Client: The target is an archaeal YkgJ family cysteine cluster protein: MICSRCGLCCINLDIFIINPRSIRPDGTLDPGDPEAMIRKPAGERCTHLAFTGEVALCAIHDLPCYRGTPCDRFETIGPADGPCTLRGYLQSQGV

The starting minibinder is: SRERREELIDEIMEEIEEVLDEKLAEYLESGEMSRSEVLMVKWAVEYYFYWYLNEVFAESDDIEAEAERFLDSLSDRVEAWIEALVAKLQ

All structures and binding changes here are computed predictions, not measurements. What does Y47N+W81I do to the binder in the first trial?

Consultant: It is predicted to bind far more weakly, so the parent sequence stays. Binder Tyr47 lies against target Ile18, Leu29, Met37, Gly68 and Thr69 and hydrogen-bonds to the Cys65 backbone, while binder Trp81 only grazes target Pro34. The variant cannot be placed reliably, so lost ring packing is only a possible cause.

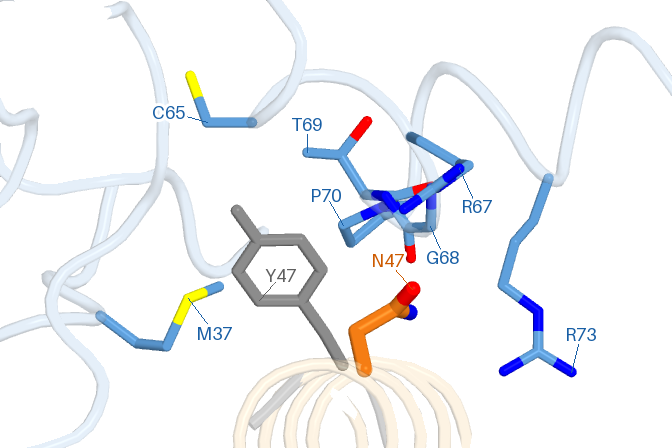
Y47N overlaid on the parent pose near target Met37, Cys65 and Gly68, with the old side chain gray, the new orange and target residues blue. Here and below, any dashes link polar atoms that lie close in one sampled model; the description keeps to bonds found in a majority of the models.

Client: What about S36F+Y48H?

Consultant: Predicted affinity increases, and this becomes the parent sequence. Binder Ser36 has no lasting contact, whereas phenylalanine reaches target Leu13, Ile15 and Phe74. Binder His48 touches target Pro31 less than tyrosine does. The new hydrophobic packing may explain the gain, though the mutations are not separated.

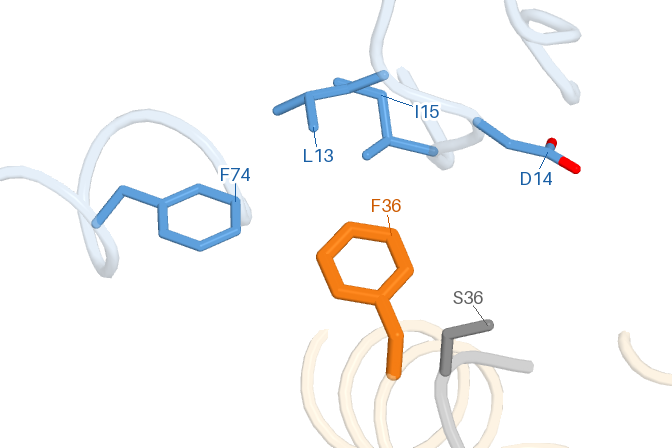
S36F beside target Leu13, Ile15 and Phe74.

Client: How does M40R+Y50F fare?

Consultant: It is computed to be unfavorable and is dropped. Binder Met40 rests on target Ile15, Phe16 and Phe74; arginine hydrogen-bonds to the target's Asp14 backbone but leaves both rings. A charge probably suits this nonpolar patch poorly. Binder Phe50 also loses tyrosine's faint contact with target Arg67.

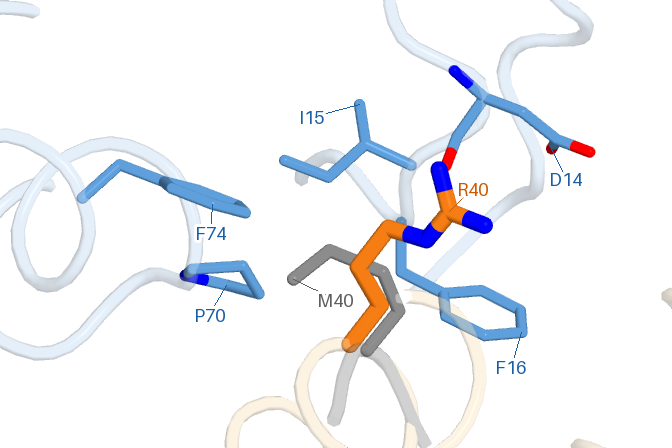
M40R beside target Asp14, Ile15, Phe16 and Phe74.

Client: And E46V+E55P?

Consultant: The pair is predicted to destabilize the complex greatly. Salt bridges vanish between binder Glu46 and target Arg73, and between binder Glu55 and target Arg24. Proline may also distort the binder's second helix. Neither mutation is kept.

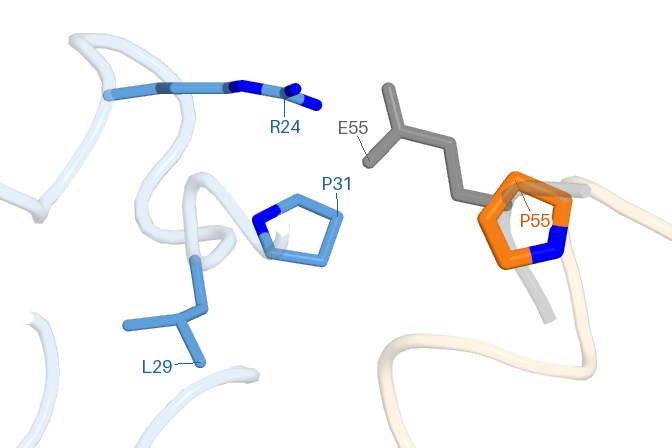
E55P near target Arg24, Leu29 and Pro31.

Client: What happens with A84H+L85Y?

Consultant: The variant is predicted to bind more tightly and becomes the parent sequence. In the binder's third helix, His84 meets target Pro34 and hydrogen-bonds to its backbone, where alanine has no stable contact. Binder Tyr85 keeps leucine's contact with target Phe16 and adds Met37. Both larger side chains plausibly cover unused surface.

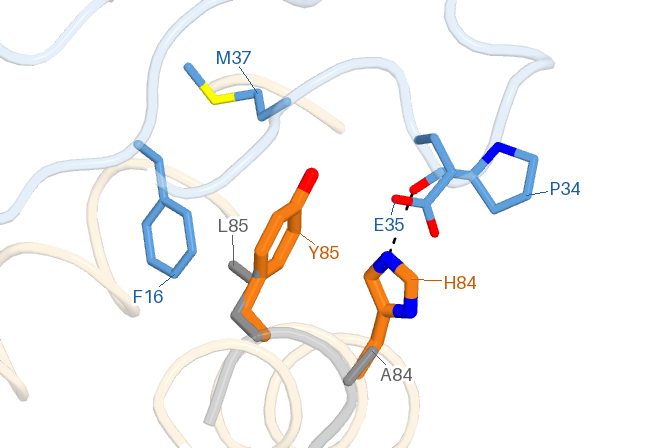
A84H+L85Y with target Phe16, Pro34 and Met37.

Client: What does W43L+Y47H give?

Consultant: Predicted affinity decreases, so the parent sequence stands. Binder Trp43 spans target Pro70, Arg73 and Phe74, and leucine misses Phe74. Binder His47 retains most of tyrosine's packing and adds a hydrogen bond to the target's Arg67 backbone, which apparently cannot offset the reduced aromatic surface.

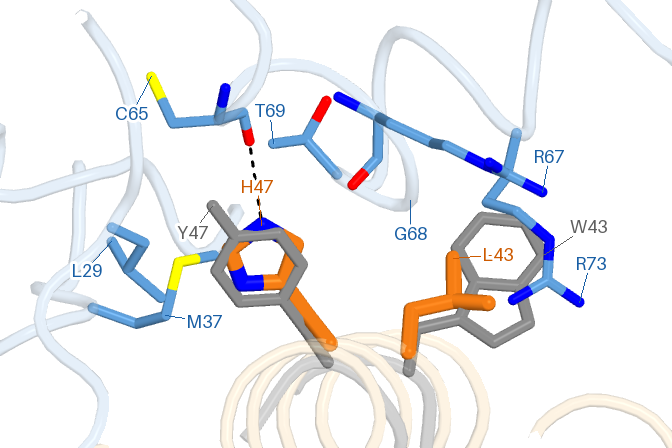
W43L+Y47H with target Met37, Cys65, Arg67 and Arg73.

Client: And the trial of Y47M+H84K?

Consultant: Predicted affinity is essentially unchanged, and neither mutation is adopted. Binder Met47 keeps target Ile18, Met37, Gly68 and Thr69 but loses Leu29 and Cys65. Binder Lys84 leaves target Pro34, while binder His48 settles against target Pro31. The contacts do not fully explain why the losses cost so little.

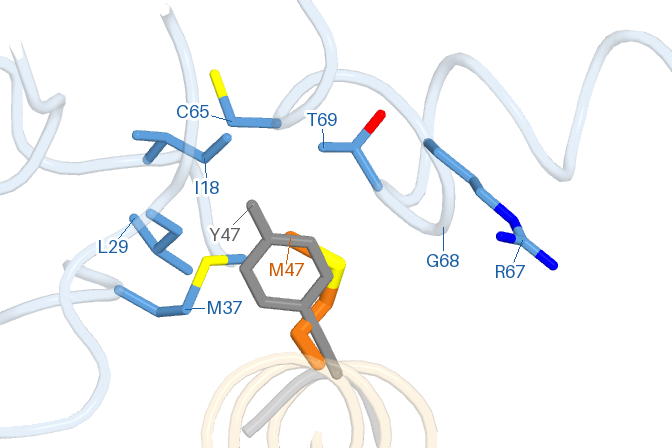
Y47M among target Ile18, Leu29, Met37 and Cys65.

Client: How about M40I+L89W?

Consultant: The predicted effect is negative, and both are discarded. Binder Ile40 adds target Phe74, and binder Trp89 adds target Asp14, while binder Phe36 trades target Ile15 for Leu13. The contacts offer no clear cause, although branched isoleucine generally suits helices less well than methionine.

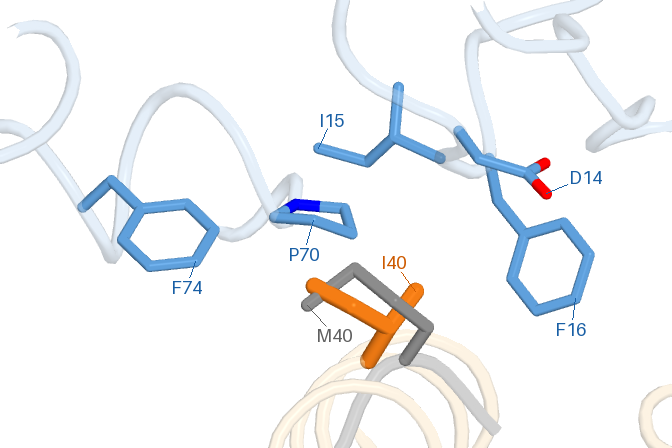
M40I near target Ile15, Phe16, Pro70 and Phe74.

Client: What comes of K88Y+Q90L?

Consultant: It is predicted to bind more weakly and is set aside. Binder Tyr88 gains packing against target Ile38 and Arg39 but forfeits lysine's salt bridge to Glu35, a possible cost. Target Arg39 also loses its backbone hydrogen bond from binder Leu89 and a glancing contact with binder Gln90.

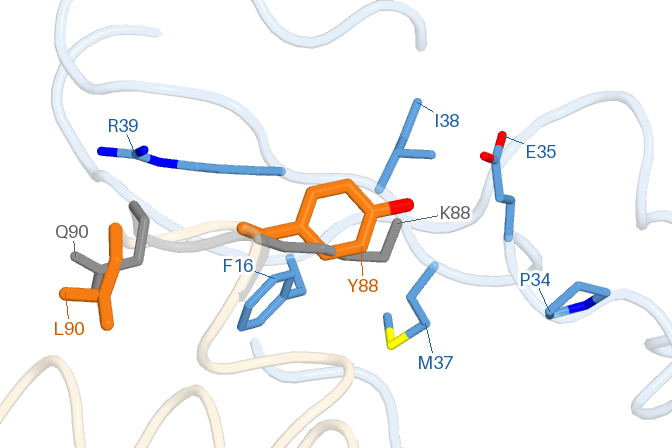
K88Y+Q90L with target Phe16, Glu35, Ile38 and Arg39.

Client: And Y47H+Y85A?

Consultant: Predicted affinity decreases sharply, leaving the parent sequence in place. No dependable bound structure emerges. Alanine presumably cannot replace binder Tyr85 against target Phe16 and Met37, but binder His47 may contribute too.

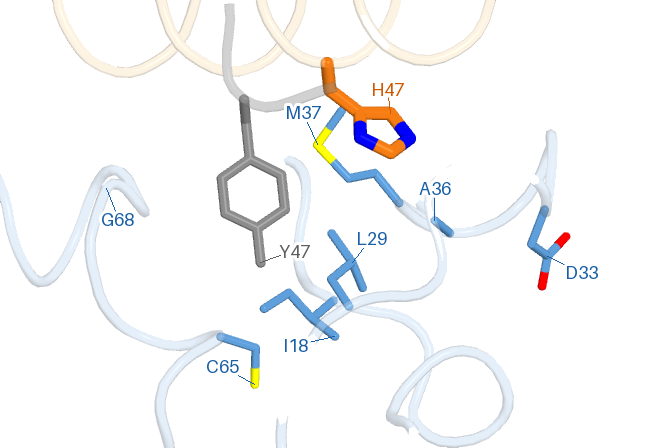
Y47H with target Ile18, Leu29, Met37 and Cys65.

Client: What is the effect of F36M+K88A?

Consultant: It is predicted to destabilize the complex and is not retained. Binder Met36 holds target Phe74 but loses Ile15, and binder Ala88 still touches target Phe16 but cannot pair with Glu35. Reduced packing and the missing charge could both matter.

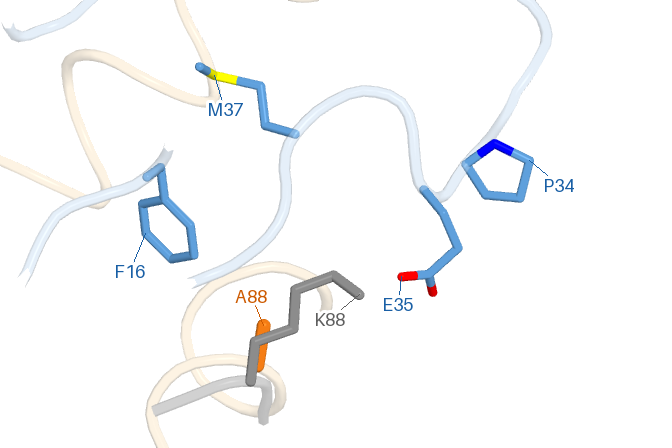
K88A near target Phe16 and Glu35.

Client: How does M40S+E55A turn out?

Consultant: It is computed to be strongly unfavorable, so nothing carries forward. Binder Ser40 hydrogen-bonds to the target's Phe16 backbone but gives up methionine's packing against Ile15, Phe16 and Pro70. Binder Ala55 loses the salt bridge to target Arg24. A small polar contact seems poor compensation.

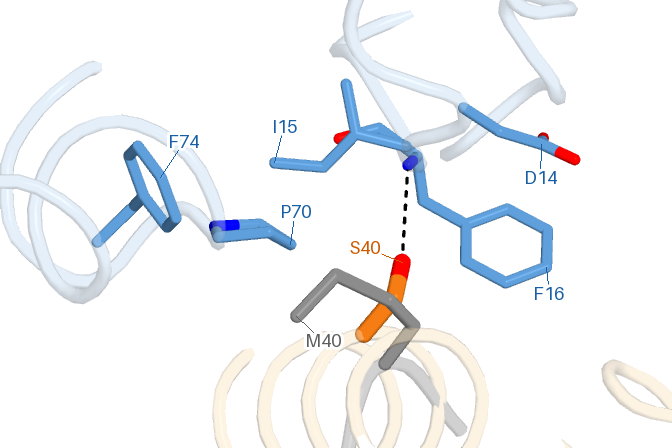
M40S beside target Ile15, Phe16 and Pro70.

Client: What about A44P+E46F?

Consultant: The predicted effect is strongly negative, and the pair is rejected. Binder Pro44 adds target Met37 to alanine's Phe16 contact, but probably strains the helix; binder Phe36 and Met40 both lose target Ile15. Binder Phe46 leans on target Arg73 without glutamate's salt bridge.

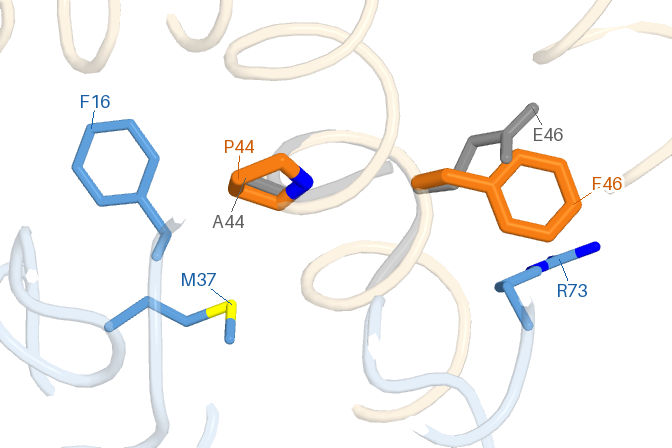
A44P+E46F with target Phe16, Met37 and Arg73.

Client: And K88R+L89A?

Consultant: The predicted effect is neutral, so the parent sequence remains. Binder Arg88 preserves the target Phe16 contact and Glu35 salt bridge, suggesting either positive residue serves, though its backbone hydrogen bond to target Arg39 goes. Binder Ala89 loses leucine's packing but keeps its own backbone bond to that arginine.

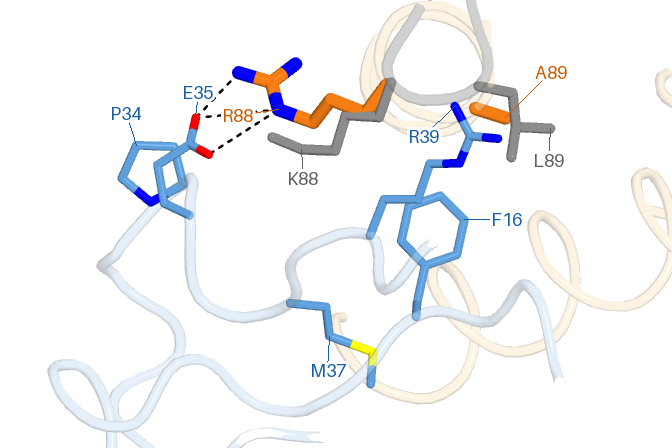
K88R+L89A near target Phe16, Glu35 and Arg39.

Client: What does F36S+Y47S do?

Consultant: It is predicted to stabilize the complex and becomes the parent sequence. Binder Ser36 gives up target Ile15 and Phe74. Binder Ser47 retains only target Met37 from tyrosine's packing and hydrogen-bonds to the Gly68 backbone. The binder shifts, however, bringing its Arg35, Leu39 and Met40 against target Gly94, Gln93 and Asp14, respectively. The smaller side chains may together permit a better overall fit.

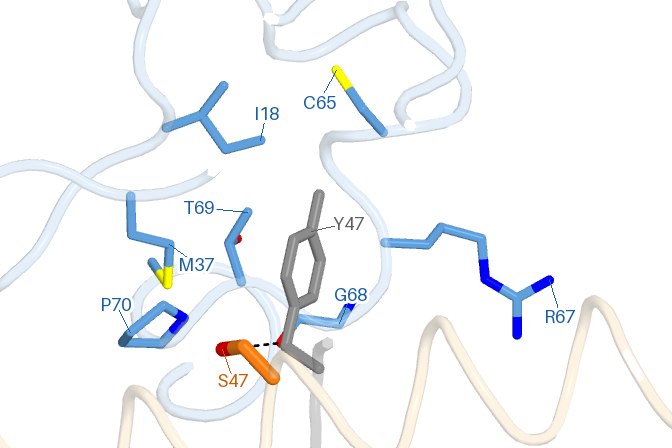
Y47S among target Ile18, Met37, Cys65 and Gly68.

Client: How does E55R+L89I compare?

Consultant: It is predicted to bind about equally well and is not adopted. In the shifted pose, binder Glu55 lacks its bridge to target Arg24 and sits near the like-charged Asp30. Arginine pairs with that aspartate, and binder Ile89 keeps leucine's contacts, so the absence of a gain is unexplained.

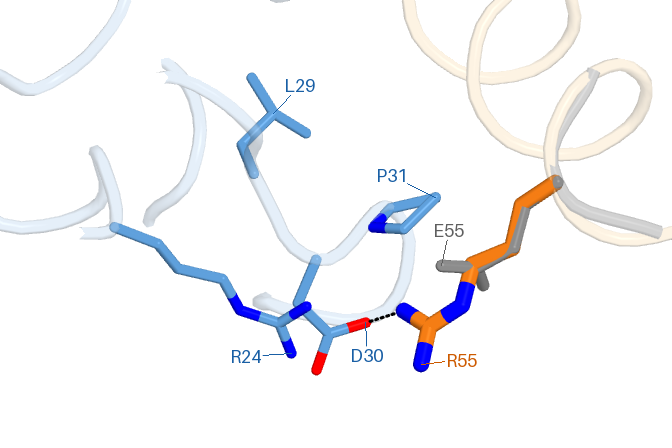
E55R near target Arg24, Asp30 and Pro31.

Client: Which design is best overall?

Consultant: The one carrying Y47S+Y48H+A84H+L85Y, with position 36 back to serine, is predicted to bind far more tightly than the start: SRERREELIDEIMEEIEEVLDEKLAEYLESGEMSRSEVLMVKWAVESHFYWYLNEVFAESDDIEAEAERFLDSLSDRVEAWIEHYVAKLQ

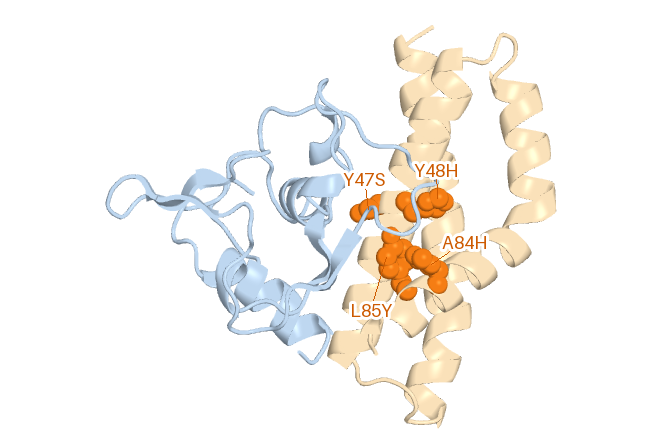
The final complex, with the target pale blue, the binder pale orange and Y47S+Y48H+A84H+L85Y as orange spheres.

Client: What does this target want from a binder?

Consultant: The predictions favor nonpolar cover for target Phe16, supplied by binder Met40, Ala44 and Tyr85, and large aromatics nearby. In the final pose, binder Trp43 covers target Pro70 and Phe74, while binder Trp51 takes over much of the Ile18, Leu29 and Met37 site initially held by binder Tyr47. That may be why serine suits position 47 when paired with Ser36.

They also favor glutamate at binder position 46 facing target Arg73, and lysine or arginine at 88 facing target Glu35. Binder His48 and His84 hydrogen-bond to the target backbone at Pro31 and Pro34, and binder position 89 tolerates alanine or isoleucine.

The predictions disfavor proline in the binder's second helix, polar residues at 40, smaller side chains at 43 or 85, and removing the charges at 46 or 88. Because every trial pairs mutations, these single-position preferences remain inferences.